# Antibody substitutions against the PRR73 response regulatory domain

A phenylalanine on one of the target's helices stands out at this site, with both chains of the starting antibody Fv gathered around its ring. The target is the response regulatory domain of two-component response regulator-like PRR73 from rice (Oryza sativa subsp. indica). All structures and binding effects here are computed, not measured.

Target sequence: RVLLVENDDSTRQVVSALLRKCCYEVIPAENGLHAWQCLEDLQNHIDLVLTEVVMPRLSGIGLLSKITSHKICKDIPVIMMSSNDSMGTVFKCLSKGAVDFLVKPIRKNELKNLWQHVW

Starting antibody: VH: QVQLQQSGPRLVRPSQTLSLTCAISGDSVRSRVLAWSWIRQSPSRGLEWLGRTYGSSGWKDDYAVSVKSRITVNPDTSRNQFTLQLNSVTPEDTALYYCARQVGFPSRGPGVFDYWGQGTLVTVSS VL: QSALTQPASVSGSPGQSITISCTGTSSDIGGYNYVSWYQQHPDKAPKVLLYEVSERPSGVSSRFSGSKSGNTASLTISGLQAEDQADYHCSSYDSSNGVVFGGGTKLTVL

Predicted starting complex, target first:
């Protein structure tokens, strides 16, 4: 089950559809705060987080930091997605504990191997 | 906390195959933004990039021209490691061998080596 | 024979600034902005200081800066400290050979 965190409505819908075509169950979230609420509810059984890097209020990097600091959630793999492919952004995400980084626009082939990060 | 742990023999005879393994912890060998490289260092040549492997949907390899006919770098996703095989070695292949994580989109350029293994001094001699 | 030319050694006193050069050709340093610099202490693996000519990864002191002009890249270390005593390696990309390194520069802090 994938928690998809993306504040842009069109992108969230497109990526959700691509994930479902790859046979993932998707929980969409509109921002980092909504995503954190979903994670705190352990009944959601979230196996992987796919999040945009830059979002208002709680950013993708902020969400990543909360996940990696959390006693129960810290083992959930987090993959970042962004239209910004600068090395600085990639380094920052990896240093905070992200397991991978995808450049927008996201393609189906990039999503079908996400399961390799899940235990 | 990413760690690269090397293993393999430290003495190899001429004409044989040099084989080294790099085990990865805190990271996954399969990635869109990472490649996994072997680099060696000797007093006469300094640092020398040998080759890399990377993959997200399929595996690809890039090898330095100087060793391209003799080298293979293989990923092993089940053990989360990657290996170096260098065939037909000579004493000129004596060096300190490093594995390294190479950050950057491999299709877009060479990236940068941000985590290195501990190094394995391999001597090629009779 | 190294693809990129660095001085074999440089020296400086604590507090001074020093510059290490790395000279290539139009096929590598002159043609691409993929210059990186690595610091290596004795018996240790190299550690990245700079990438893409002048960019510092997180955790690297602002005392390290980089530039290039034509076929020559430069690493500048300001406010030299005893712990800066190490070997320094430049790297670039060459369209024919892939990743290429300089021969290395030994920095001695006096």
């Amino acid at each position: 089950r994938v928690l998809l965190v993306e504040n842009d409505d069109s992108t969230r819908q497109v990526v959700s559809a691509l994930l479902r075509k790859c046979c993932y169950e998707v929980i969409p979230a509109e921002n980092g705060l909504h995503a954190w609420q979903c994670l705190e509810d352990l009944q959601n059984h979230i196996d992987l987080v796919l999040t945009e890097v830059v979002m208002p209020r709680l950013s993708g990097i902020g969400l990543l930091s909360k996940i990696t600091s959390h006693k129960i959630c810290k083992d959930i793999p987090v993959i970042m997605m962004s239209s910004n492919d600068s090395m600085g952004t990639v380094f920052k995400c990896l240093s905070k504990g992200a397991v991978d980084f995808l450049v927008k626009p996201i393609r189906k082939n990039e999503l079908k191997n996400l399961w390799q990060h899940v235990w | 906390q990413v760690q690269l742990q090397q293993s393999g023999p430290r003495l190899v005879r001429p004409s044989q195959t040099l084989s080294l393994t790099c085990a990865i912890s805190g990271d996954s060998v399969r990635s869109r933004v990472l490649a996994w490289s072997w680099i060696r260092q000797s007093p006469s040549r300094g640092l020398e990039w040998l080759g890399r492997t990377y993959g997200s949907s399929g595996w690809k390899d890039d090898y330095a021209v100087s060793v391209k006919s003799r080298i293979t770098v293989n990923p092993d996703t089940s053990r989360n490691q990657f290996t170096l095989q260098l065939n037909s070695v000579t004493p000129e292949d004596t060096a300190l061998y490093y594995c390294a994580r190479q950050v950057g989109f491999p299709s877009r350029g060479p990236g940068v080596f941000d985590y290195w293994g501990q190094g394995t001094l391999v001597t090629v001699s009779s | 024979q190294s693809a990129l030319t660095q001085p074999a050694s440089v020296s400086g006193s604590p507090g001074q600034s020093i510059t290490i050069s790395c000279t290539g050709t139009s096929s590598d340093i002159g043609g691409y902005n993929y210059v990186s610099w690595y610091q290596q202490h004795p018996d240790k693996a190299p550690k990245v200081l700079l990438y893409e000519v002048s960019e510092r990864p997180s955790g690297v002191s602002s005392r390290f800066s980089g530039s290039k002009s034509g076929n020559t890249a430069s690493l500048t270390i300001s406010g030299l400290q005893a712990e800066d005593q190490a070997d320094y390696h430049c790297s670039s990309y060459d369209s024919s050979n892939g990743v290429v390194f300089g021969g290395g520069t030994k920095l001695t802090v006096l």

Numbering is sequential along each chain. The phenylalanine is target F91, which forms a hydrophobic patch with M87, V90, L94 and F101. The antibody also reaches the target's acidic D85, D100 and E110 and polar N113 and Q116. Each mutant is made from the running best and compared with it.

## Heavy-chain V to P at position 103

What does proline do here in CDR-H3?

It is expected to reduce affinity, so valine stays. Valine rests against target M87, F91 and L94, whereas the mutant cannot be placed reliably. Proline may fit this patch poorly or restrict the loop's backbone.

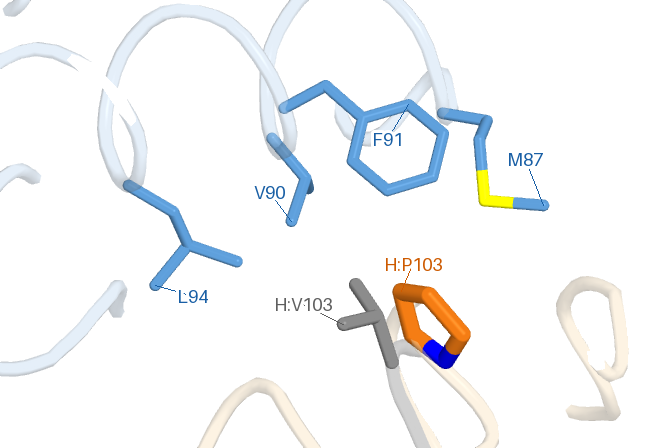
Heavy-chain V to P at position 103, with the old side chain gray, the new one orange, and target M87, V90, F91 and L94 blue. Here and below, any dashes link polar atoms that lie close in one sampled model; the text follows the consensus of the predictions, so the two can differ.

## Heavy-chain R to Y at position 32

How does tyrosine compare with this CDR-H1 arginine?

Predicted binding is improved, and the mutant becomes the running best. Both residues lie against target L102 and E110 and hydrogen-bond through their backbone to target D100. Arginine's salt bridge to target E110 is lost, which suggests that an aromatic ring suits this surface better than a flexible, charged chain.

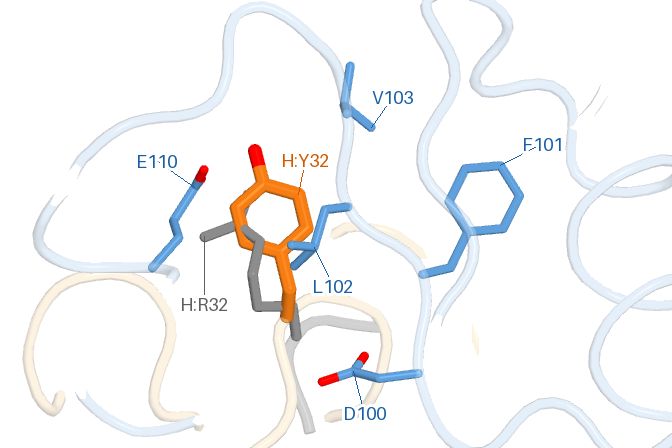
Heavy-chain R to Y at position 32, beside target D100, L102 and E110.

## Heavy-chain V to F at position 103

What happens when phenylalanine replaces the CDR-H3 valine?

Predicted affinity decreases sharply, and valine is kept. No dependable model shows what replaces its contacts with target M87, F91 and L94. Together with proline, this points to a need for valine's compact, branched shape, since being nonpolar does not seem to be enough.

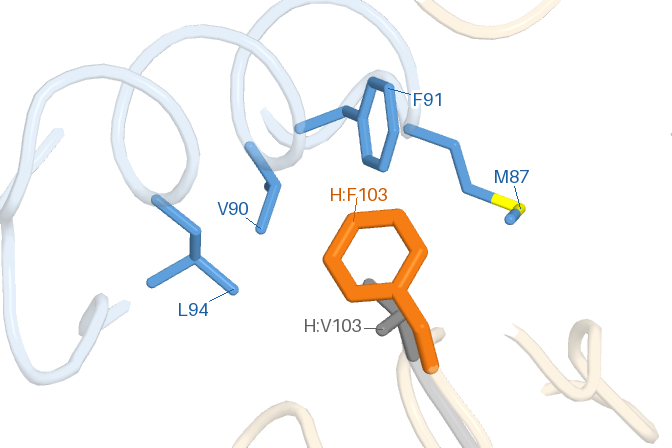
Heavy-chain V to F at position 103, facing target M87, V90, F91 and L94.

## Heavy-chain Y to K at position 32

How does lysine fare in place of the tyrosine?

Computed binding goes down, so tyrosine remains. Its ring covers target L102 and E110, while the lysine mutant's position on the target is uncertain. Both positively charged residues now trail tyrosine, despite the nearby glutamate.

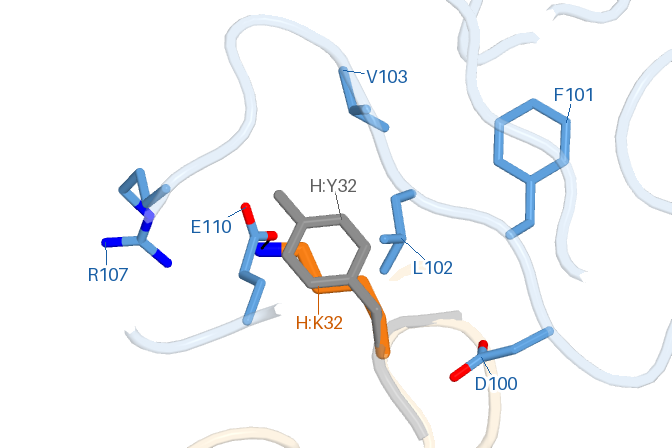
Heavy-chain Y to K at position 32, near target D100, L102, R107 and E110.

## Light-chain P to M at position 57

What is the effect of methionine here in CDR-L2?

The substitution is expected to enhance affinity and is carried forward. Proline has no consistent contact with the target, but methionine reaches target F91. Its long, flexible, sulfur-containing side chain suits aromatic neighbours and probably extends the hydrophobic cover over that ring.

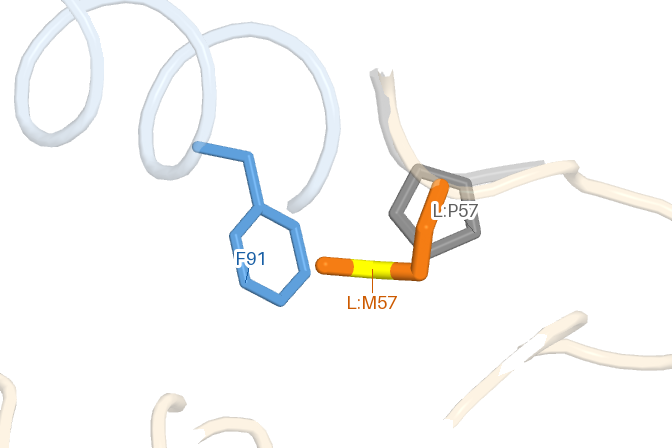
Light-chain P to M at position 57, with target F91.

## Heavy-chain Y to F at position 32

Does removing the tyrosine's hydroxyl make a difference?

Predicted binding is essentially unchanged, and the running best keeps tyrosine. Phenylalanine preserves the backbone hydrogen bond to target D100 and the packing against target L102 and E110. It trades contact with target V103 for packing against target D100, while heavy-chain V112 picks up target M87. The ring therefore appears to matter more than the hydroxyl.

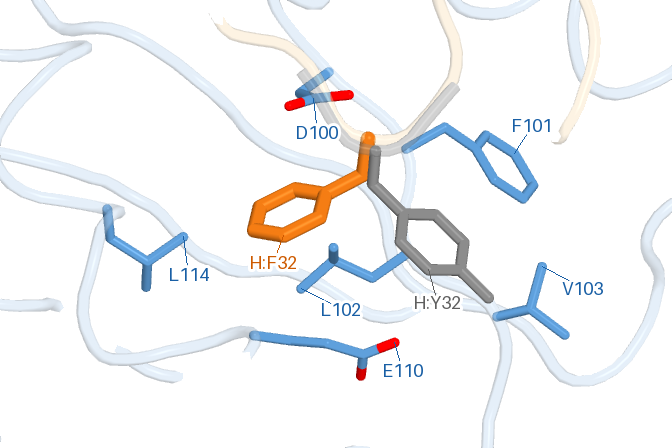
Heavy-chain Y to F at position 32, among target D100, L102, V103 and E110.

## Heavy-chain S to E at position 31

What follows from exchanging this CDR-H1 serine for glutamate?

The substitution is computed to be strongly unfavorable and is dropped. Serine hydrogen-bonds to target D100, whereas the mutant yields no trustworthy arrangement. A plausible cause is that glutamate brings both bulk and negative charge up to that aspartate.

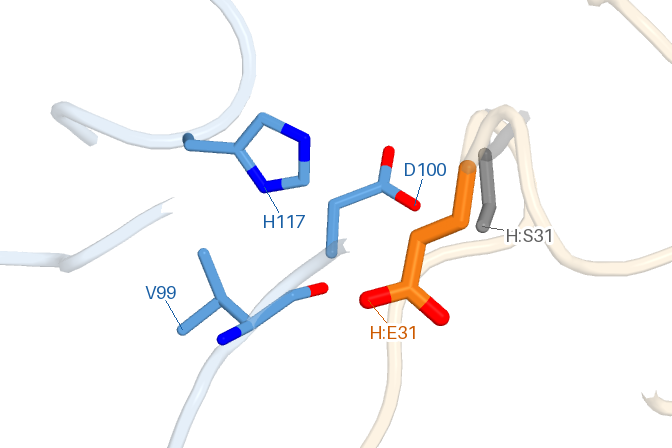
Heavy-chain S to E at position 31, next to target V99, D100 and H117.

## Heavy-chain R to F at position 30

How does phenylalanine perform in place of this CDR-H1 arginine?

Predicted affinity increases, giving a new running best. Arginine lies along target N113 and Q116 and hydrogen-bonds to the latter. Phenylalanine gives up that bond, keeps both packing partners and adds target H117. Nearby, heavy-chain Y32 gains a hydrogen bond to target N113, and heavy-chain V33 meets target L94. The flat ring may seat the whole loop more snugly.

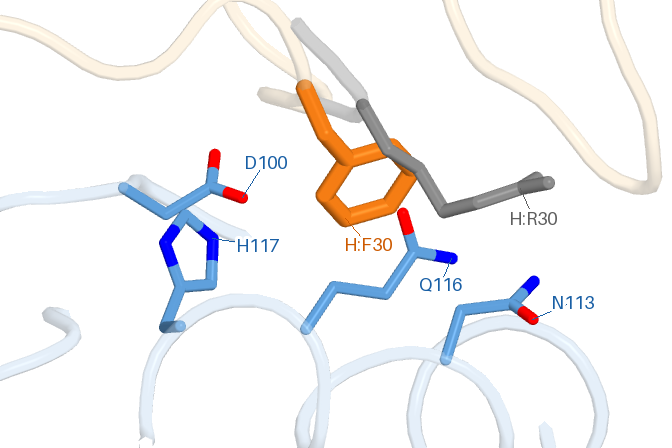
Heavy-chain R to F at position 30, alongside target N113, Q116 and H117.

## Heavy-chain G to E at position 104

What if this CDR-H3 glycine becomes glutamate?

Computed binding goes down steeply, so glycine is retained. Glycine only grazes target M87, and glutamate finds no lasting partner. Heavy-chain R108 loses its salt bridge to target D85, and heavy-chain V33 loses both its contact with target L94 and its backbone hydrogen bond to target D100. Added bulk, added charge or lost flexibility may be disturbing the surrounding interface.

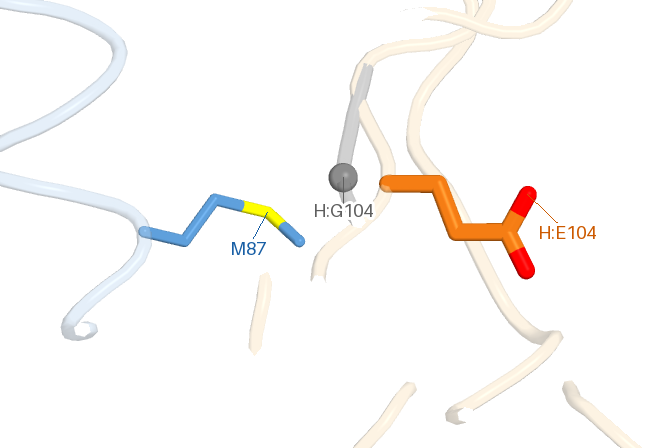
Heavy-chain G to E at position 104, near target M87.

## Heavy-chain F to G at position 30

How does the design respond to glycine at this position?

Predicted binding is reduced, and phenylalanine stays. The ring presses against target N113, Q116 and H117, while glycine merely brushes target D100, Q116 and H117. Heavy-chain Y32 gains a hydrogen bond to target E110, but loses those to the backbone of target N109 and E110, along with its packing against target D100. As with arginine, the comparison suggests that the ring helps seat the loop.

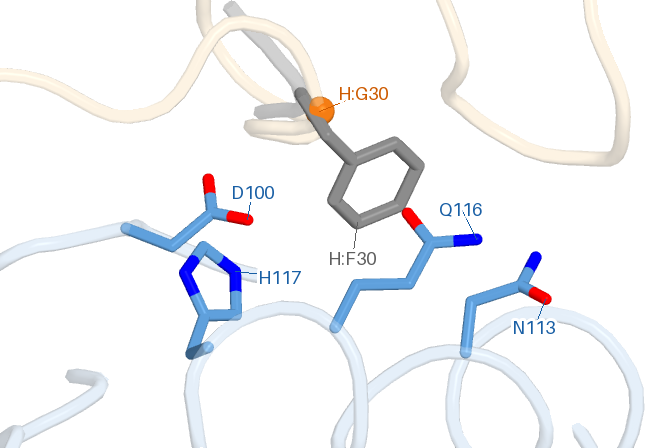
Heavy-chain F to G at position 30, with target D100, N113, Q116 and H117.

## Heavy-chain V to I at position 33

What does isoleucine's extra carbon do in CDR-H1?

Predicted affinity holds about level, so valine is kept. Isoleucine still touches target L94 and F101, but lacks valine's contact with target V90 and its backbone hydrogen bond to target D100. The contacts do not explain why these losses cost so little.

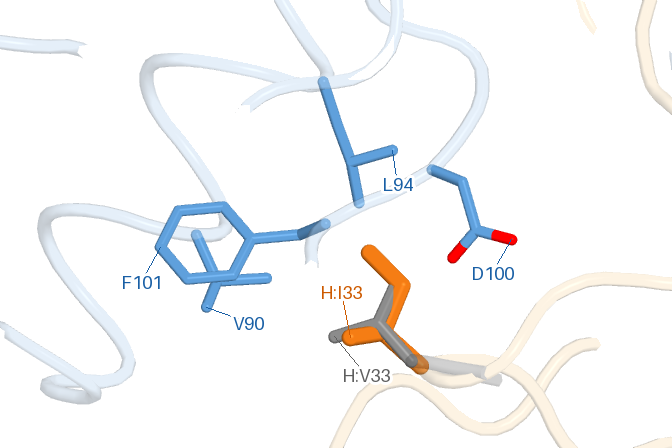
Heavy-chain V to I at position 33, beside target V90, L94, D100 and F101.

## Heavy-chain F to W at position 105

How does tryptophan compare with this CDR-H3 phenylalanine?

The substitution is computed to be roughly neutral and is not adopted. Both rings sit among target D85, V90, F101 and V103. Tryptophan adds a hydrogen bond to the backbone of target F101, and heavy-chain S31 gains one to the backbone of target V99. Such bonds may only repay the cost of displacing water.

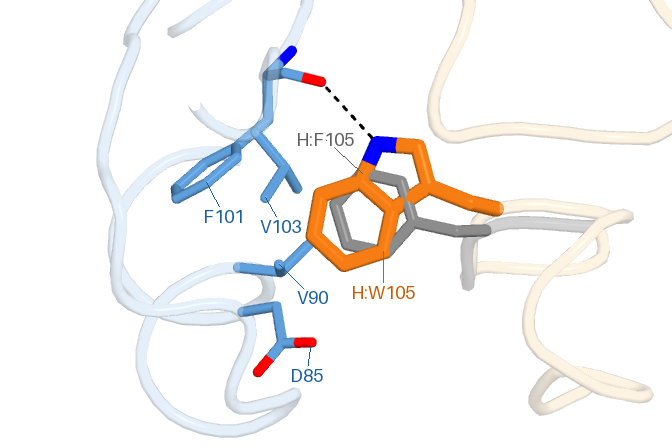
Heavy-chain F to W at position 105, among target D85, V90, F101 and V103.

## Heavy-chain S to T at position 56

What changes when threonine replaces this CDR-H2 serine?

Computed binding stays about the same, and serine remains. Its backbone hydrogen-bonds to target N113, which threonine only skims. Heavy-chain V33 also loses its backbone bond to target D100, so neither bond seems decisive in this mutant.

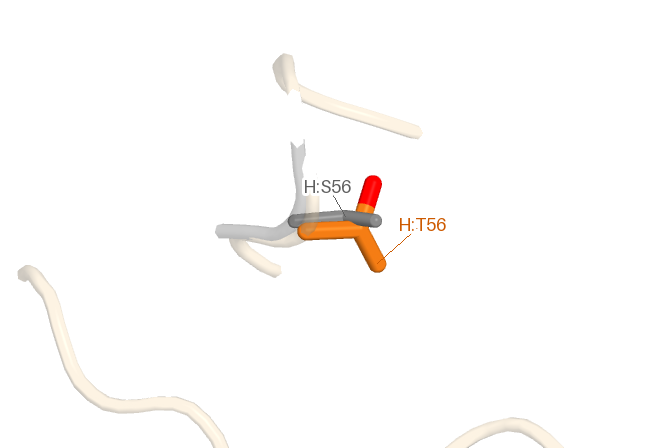
Heavy-chain S to T at position 56, with no target residue close enough to be drawn.

## Light-chain Y to W at position 51

What does tryptophan do at this framework position?

It is expected to reduce affinity, so tyrosine is retained. Both residues contact target M87 and F91, and tryptophan also reaches target G88. However, light-chain E52 loses touch with target M87, and heavy-chain V33 loses its backbone bond to target D100. The larger ring may shift how the antibody sits.

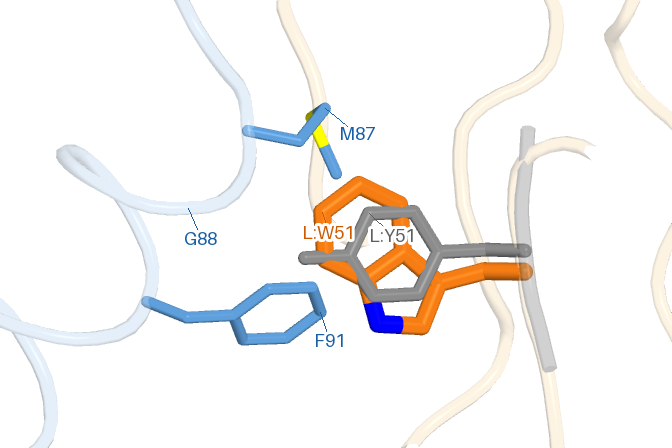
Light-chain Y to W at position 51, facing target M87, G88 and F91.

## Heavy-chain R to M at position 108

How does methionine fare in place of this CDR-H3 arginine?

Predicted affinity decreases, and arginine stays. Methionine touches target D85, S86, M87, V90 and F101, but cannot reproduce arginine's salt bridge to target D85. Heavy-chain V103 also parts from target L94, and heavy-chain F105 from target D85. The charge pair seems to be worth more than the broader contact.

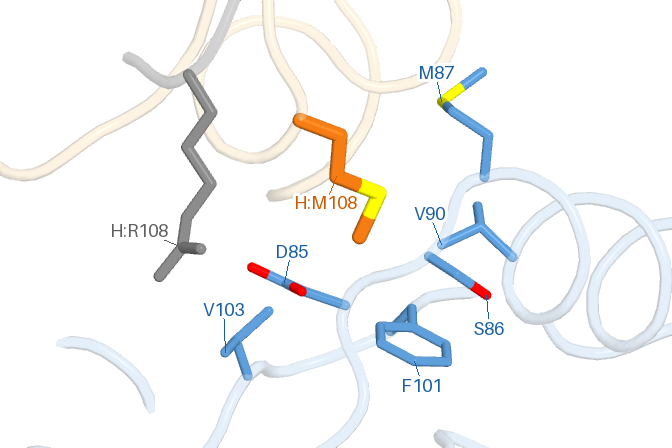
Heavy-chain R to M at position 108, with the old binder overlaid on the new pose near target D85, S86, M87, V90 and F101.

## Which design is best overall?

It combines heavy-chain R to Y at position 32, light-chain P to M at position 57 and heavy-chain R to F at position 30. Its predicted binding is greatly improved over the start, although the interface is modelled with only moderate confidence.

Final antibody: VH: QVQLQQSGPRLVRPSQTLSLTCAISGDSVFSYVLAWSWIRQSPSRGLEWLGRTYGSSGWKDDYAVSVKSRITVNPDTSRNQFTLQLNSVTPEDTALYYCARQVGFPSRGPGVFDYWGQGTLVTVSS VL: QSALTQPASVSGSPGQSITISCTGTSSDIGGYNYVSWYQQHPDKAPKVLLYEVSERMSGVSSRFSGSKSGNTASLTISGLQAEDQADYHCSSYDSSNGVVFGGGTKLTVL

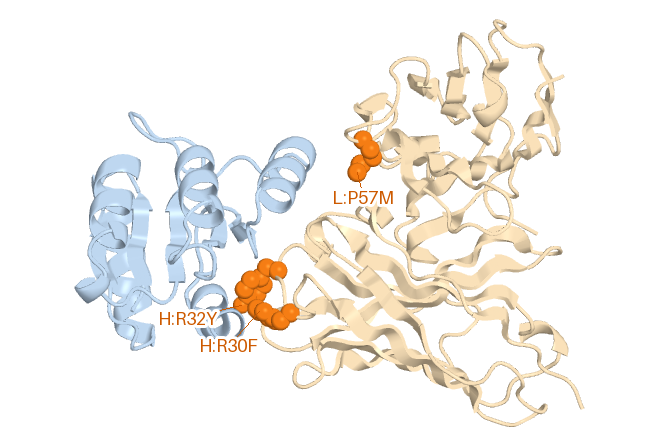
The whole final complex, with the target pale blue, the antibody pale orange and the side chains that differ from the start as orange spheres.

## What does this target want from a binder?

The predictions favor well-fitted hydrophobic cover around target M87, F91 and L94, supplied by compact heavy-chain V103, aromatic light-chain Y51 and flexible light-chain M57. Beside target F101, they accept valine or isoleucine at heavy-chain position 33, and phenylalanine or tryptophan at heavy-chain position 105.

In CDR-H1, they favor rings: phenylalanine at position 30 against target N113, Q116 and H117, and tyrosine or phenylalanine at position 32 over target L102 and E110. They also favor keeping small, polar heavy-chain S31 beside target D100, positively charged heavy-chain R108 at target D85, and glycine at heavy-chain position 104.

On the heavy chain, the predictions argue against glutamate at position 31 or 104, proline or phenylalanine at 103, positive charge at 30 or 32, glycine at 30 and methionine at 108. On the light chain, they disfavor tryptophan at 51, where touching more of the target comes at the expense of neighbouring contacts.